The surface covered by this nanobody is a helix and the loop that follows it, on a DUF3862 domain-containing protein from Fictibacillus. It offers a small hydrophobic patch set among lysines and acidic residues. All structures and outcomes here are computed, not measured, so every effect on binding is a prediction.

Target sequence: MNKKIIFTFGILFLTACGKNEEGLDEKKTHDAVAKRALEQKVIKDGGYKANDIQLVKACEAIENGETEFKGNYIVSWKTKDDKYDRTFLLKDYKATNGDTNFKETKDKCLDF

Starting nanobody: EVQLVESGGGLVQAGGSLRLSCVASGITLEGAWLAWYRQPPGNERDWVATIFLDVTVYADSVKGRFTVSRDNAKNTLYLQMNSLEPEDTATYYCWDGTRDIWGQGTLVTVSS

Computed backbone of the complex, before any changes:
């Protein structure tokens, strides 16, 4: 009972140990998202500028099959004109395309 | 006080090369969303290339022939243009997309 409860309540661990605004630099996050969006040609034709890429939220993310938060986030972002609205996986301020192997923790989000 | 100043334009024969420079004053180019645009005579301004951090992207019409780069110590954006074609004839502009600041332009004429 006790060990299963503690392990099943990885939510309590995440709630008590979650990264918040202090642990996620907005500028570094924006730059990582913008760089990835440009690399992947999600934002085509070069008509966008830096402020056109807007962060919406970043939620703590846990890899499927795991219970520990390991500093990964699912970052929602959009373009100012709403033409693009995507998520990226953020790890150590490196953005990659959204990965179905990660599940966001919806009650552990930072809003921008 | 804030300026972007292009230079290096001129007349060149097809197959030739030119290097354009864009020197910034009053602002720092490091970390900025920077681009080159061009306006052919009688036509609209077209996107050429973008550089942001370590990422560069190019319009299809210039890929493999043009290279954008930035020298942070000289606060200067460059466009190296090789294998020039008459269709590359245009006024070339540098653009700071972070601050939405344009240079005055430099004319490139490619003769056949």

Numbering runs sequentially along each chain, without an antibody scheme. The binder's CDR2 lies against the target helix from Asp31 to Glu39. Trp33 of CDR1 rests on target Leu38 and the loop, while CDR3 meets target Lys49. Each mutant is compared with the working design, the best so far.

The first mutant is D54E/V55I, in CDR2. Binder Asp54 forms a salt bridge with target Lys35, and Val55 lies against the target's Lys35, Leu38 and Glu39. The mutant ranks lower, and no reliable pose emerges. Each mutation adds just one carbon, so space along the helix may be limited.

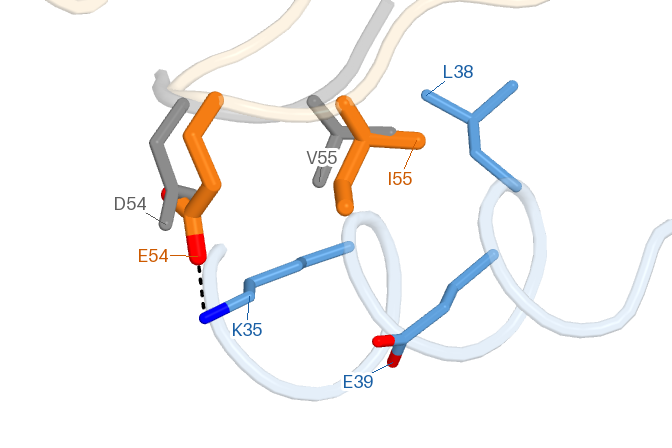
D54E/V55I beside target Lys35, Leu38 and Glu39, with old side chains gray, new ones orange and target residues blue. Only one of the repeated predictions is pictured each time, with dashes for its possible hydrogen bonds; some don't hold up in repeat predictions, and the text doesn't count them.

L53D/D54H replaces two binder residues that touch target Lys35, one through packing and one through charge. The modelled interaction gets much weaker, leaving the binder's placement uncertain. An acid moved one position along probably cannot stand in for both the nonpolar contact and the original salt bridge.

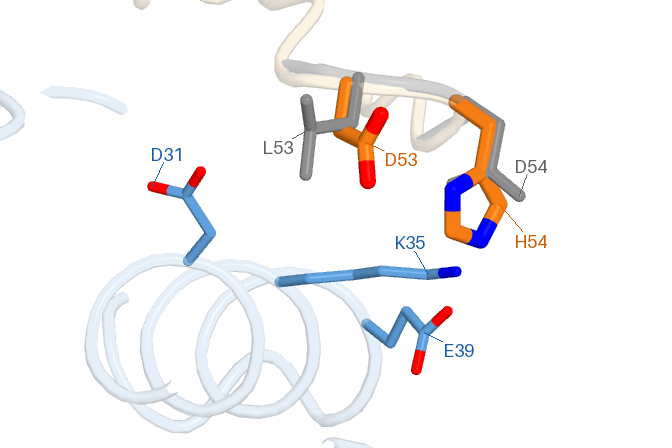
L53D/D54H overlaid beside target Asp31, Lys35 and Glu39.

V57I/W95F alters CDR2 Val57, which contacts target Leu38, and CDR3 Trp95, which leans on target Lys49. The pair is computed to be favorable and becomes the working design. Ile57 stays on Leu38, while Phe95 only grazes Lys49. Elsewhere, binder Trp33 loses target Ile43, binder Tyr37 loses its hydrogen bond to the target's Gly46 backbone, and binder Lys63 no longer sits near target Lys41. Fuller packing on Leu38 or reduced lysine repulsion could explain the gain, but neither mutation can be credited alone.

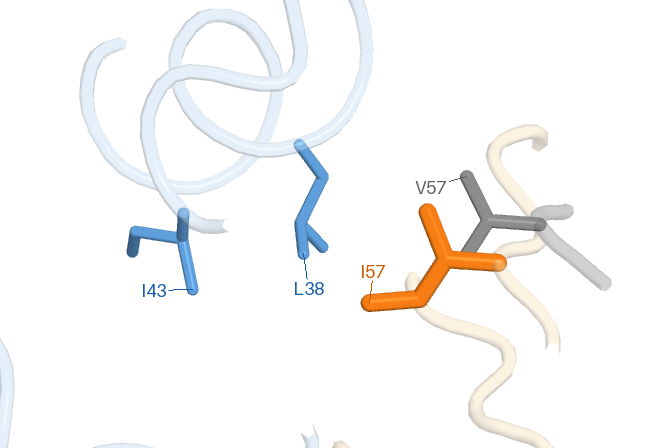
V57I with target Leu38 and Ile43.

I57F/D100E changes the binder isoleucine on target Leu38 together with CDR3 Asp100, which lies against target Lys49 and pairs with its charge. This is expected to hurt badly, and the model finds no convincing arrangement. The ring may be too bulky, or the longer acid may misplace the salt bridge.

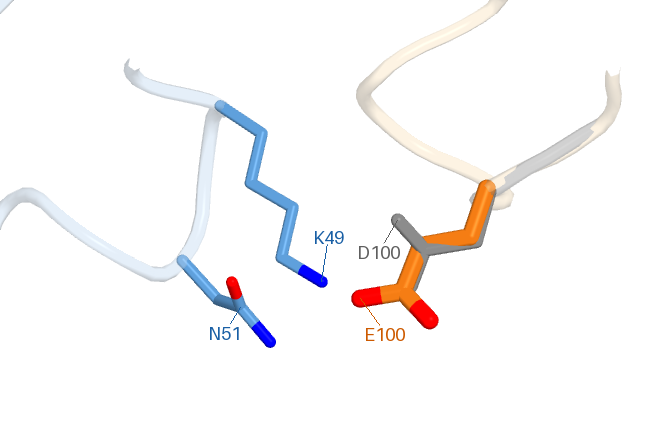
D100E overlaid near target Lys49 and Asn51.

In D54R/G97Y, the binder residues replaced are Asp54, bridged to target Lys35 but also near target Glu39, and Gly97 of CDR3, whose backbone hydrogen-bonds to that of target Ala50. The mutant ranks far lower and cannot be placed with confidence. Arginine might suit Glu39 but would probably repel Lys35, and tyrosine may obstruct the close approach of the backbones.

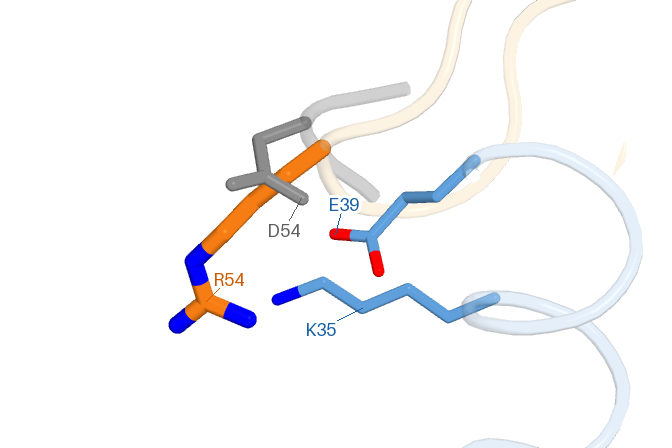
D54R superposed beside target Lys35 and Glu39.

V55T/D100E exchanges the binder valine on the target helix and the aspartate paired with target Lys49. The computed effect is strongly unfavorable, with no dependable pose. Threonine brings a hydroxyl to a packing site, although D100E, shared with an earlier low-ranking mutant, is also suspect.

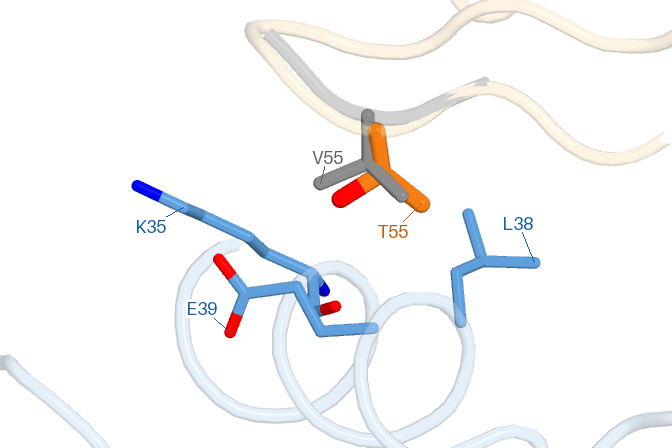
V55T overlaid against target Lys35, Leu38 and Glu39.

W33Q/D54W involves binder Asp54, the partner of target Lys35, and binder Trp33, which now touches target Leu38, Tyr48, Lys49, Ala50 and Ile53 and hydrogen-bonds to the Tyr48 backbone. Predicted binding weakens sharply, and the new contacts are unresolved. Glutamine can donate a hydrogen bond but probably cannot replace the broad indole face, and tryptophan at 54 offers no charge.

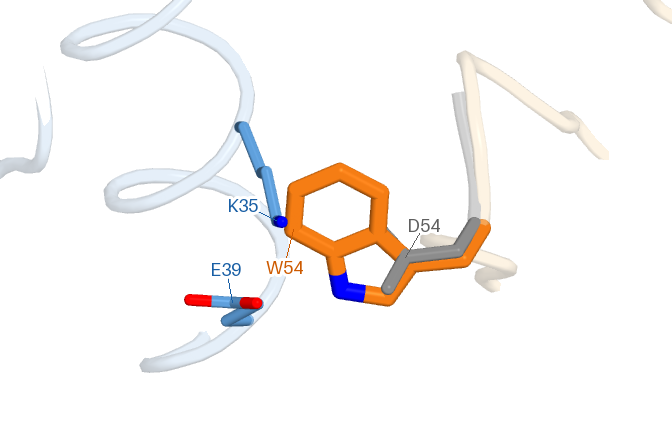
D54W superposed near target Lys35 and Glu39.

W33R/F95Y changes the same tryptophan along with binder Phe95, in slight contact with target Lys49. The result ranks far below the working design and lacks a settled pose. Losing the indole and placing a positive charge near Lys49 seems a likelier cause than adding a peripheral hydroxyl.

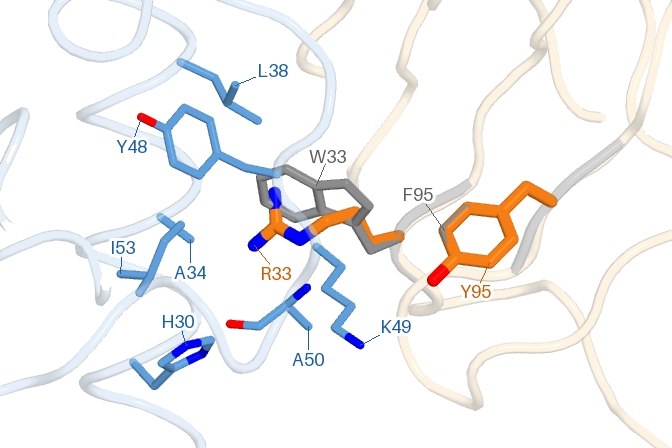
W33R/F95Y overlaid among target residues including Leu38, Tyr48, Lys49 and Ala50.

W33R/F52M replaces binder Trp33 and CDR2 Phe52, whose ring covers target Asp31, Ala34, Lys35 and Leu38. It is computed to be highly unfavorable. No trustworthy complex forms, plausibly because two aromatic surfaces give way to flexible chains.

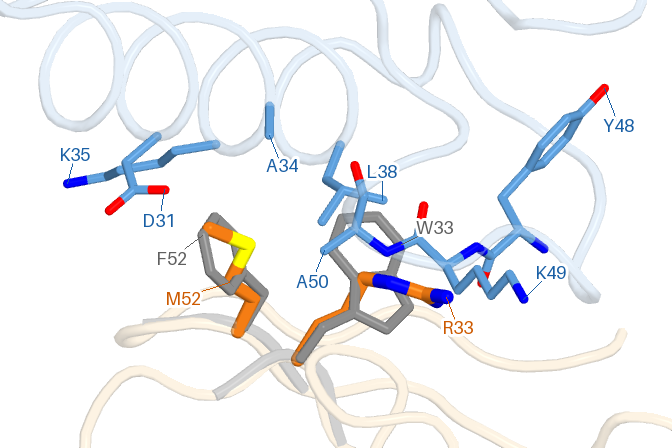
W33R/F52M superposed among target residues including Ala34, Lys35, Leu38 and Tyr48.

F52L/G97R alters that phenylalanine on the helix and the binder glycine bonded to target Ala50. The modelled interaction becomes far weaker, and its geometry is uncertain. Leucine may cover the helix less well, while arginine may crowd the backbone contact.

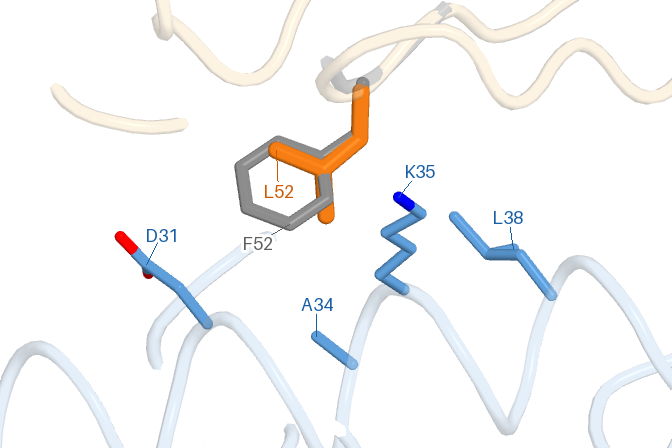
F52L overlaid on target Asp31, Ala34, Lys35 and Leu38.

L53F/D100P changes binder Leu53, resting on target Lys35, and binder Asp100, paired with target Lys49. Together they are expected to hurt greatly, and no clear pose is found. Proline removes the charge and restricts the CDR3 backbone, which could mask whatever the phenylalanine contributes.

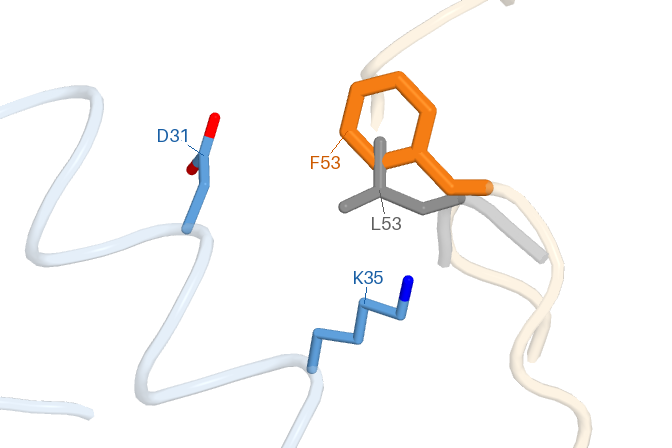
L53F superposed beside target Asp31 and Lys35.

V55L/T98E acts on binder Val55, against the helix, and CDR3 Thr98, which just brushes target Ala50. The ranking drops steeply. With no reliable contacts to inspect the cause is open, though leucine may crowd the helix, as suggested for isoleucine at 55.

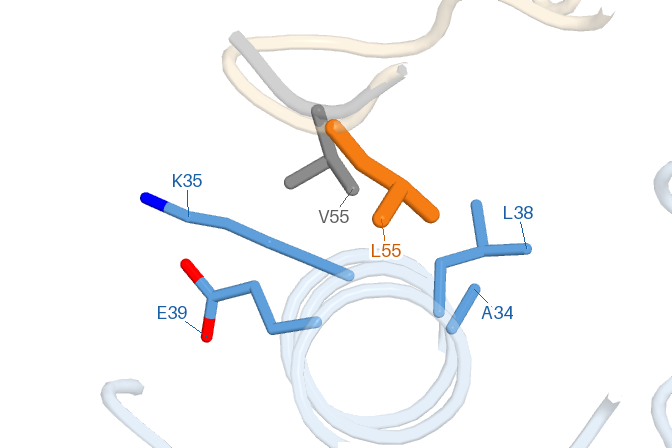
V55L overlaid near target Ala34, Lys35, Leu38 and Glu39.

F52Y/D100Y puts tyrosines in place of the binder's helix-covering Phe52 and its Asp100, the partner of target Lys49. This mutant ranks much lower and docks differently. Tyr52 meets target Val42 and Tyr84 and hydrogen-bonds to the Lys83 backbone. Tyr100 meets target Ile74, Thr87 and Gly98 and bonds to the Asp99 backbone. These contacts apparently do not make up for those given up.

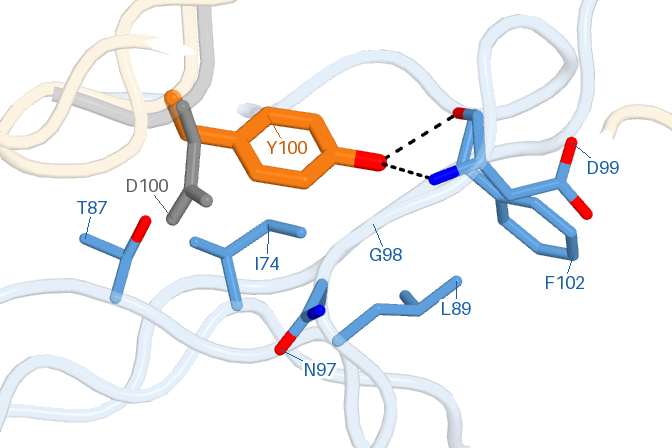
D100Y, with the earlier binder superposed, near target residues including Ile74, Thr87, Gly98 and Asp99.

V55L/D100W enlarges both binder Val55, on the helix, and binder Asp100, at target Lys49. A large loss is computed, with no well-defined complex. Tryptophan cannot keep the salt bridge, and leucine may again be too big.

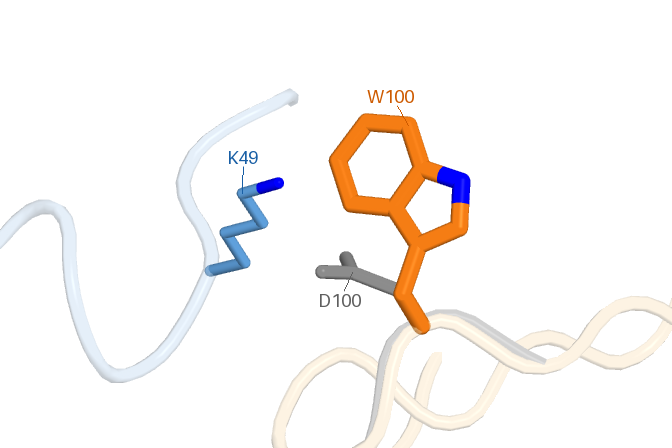
D100W overlaid beside target Lys49.

F52L/L53V trims neighboring CDR2 residues, both touching target Lys35, with Phe52 also reaching along the helix. The modelled interaction is much weaker and the pose indeterminate. Smaller side chains probably leave too little nonpolar contact here.

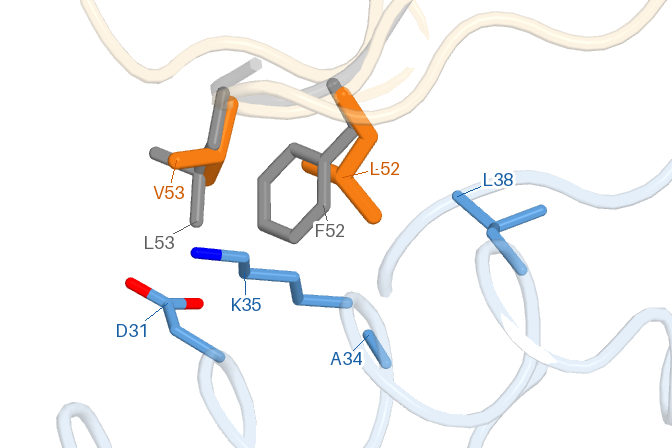
F52L/L53V superposed on target Asp31, Ala34, Lys35 and Leu38.

L53F/V55A changes binder Leu53, on target Lys35, and binder Val55, on target Lys35, Leu38 and Glu39. The modelled interaction gets stronger, and both mutations join the working design. Phe53 reaches target Asp31 as well as Lys35, while Ala55 retains Leu38 and Glu39. Binder Trp47 picks up target Asp45 and binder Ile57 picks up target Lys41, although Phe52 leaves Leu38. A larger ring beside a smaller neighbor may let CDR2 settle more snugly. L53F fares poorly when paired with D100P, so its partner mutation matters.

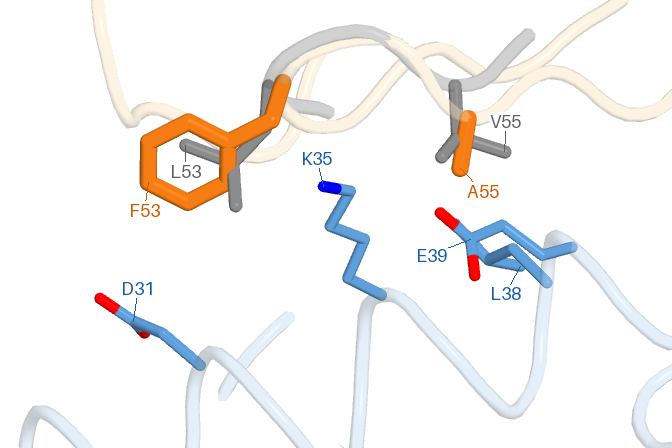
L53F/V55A with target Asp31, Lys35, Leu38 and Glu39.

The best design overall carries L53F/V55A/V57I/W95F. It ranks far above the starting nanobody, and its interface is predicted with confidence.

Final nanobody: EVQLVESGGGLVQAGGSLRLSCVASGITLEGAWLAWYRQPPGNERDWVATIFFDATIYADSVKGRFTVSRDNAKNTLYLQMNSLEPEDTATYYCFDGTRDIWGQGTLVTVSS

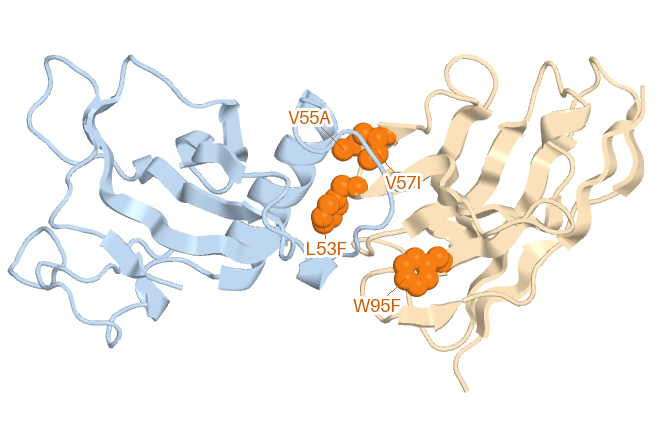
The whole final complex, with the target pale blue, the binder pale orange and side chains that differ from the start as orange spheres.

The predictions favor a binder with aromatic packing flanked by acids. Trp33 spans target Leu38 and the stretch around Lys49 while bonding to the Tyr48 backbone, and framework Trp47 covers target Asp45 and Gly46. Along the helix, the preferred combination is phenylalanine at binder positions 52 and 53, a small alanine at 55 and an aliphatic isoleucine at 57. Binder Asp54 and Asp100 answer target Lys35 and Lys49, and Gly97 allows a backbone hydrogen bond to target Ala50. Position 95 can do without tryptophan.

The models argue against replacing binder Trp33 or Phe52, enlarging 55, putting bulk at 97, or exchanging either aspartate, even for glutamate. Because the mutations all come in pairs, these single-position preferences are inferences. The favored course is to keep the central rings and salt bridges and adjust the size of the nonpolar side chains around them.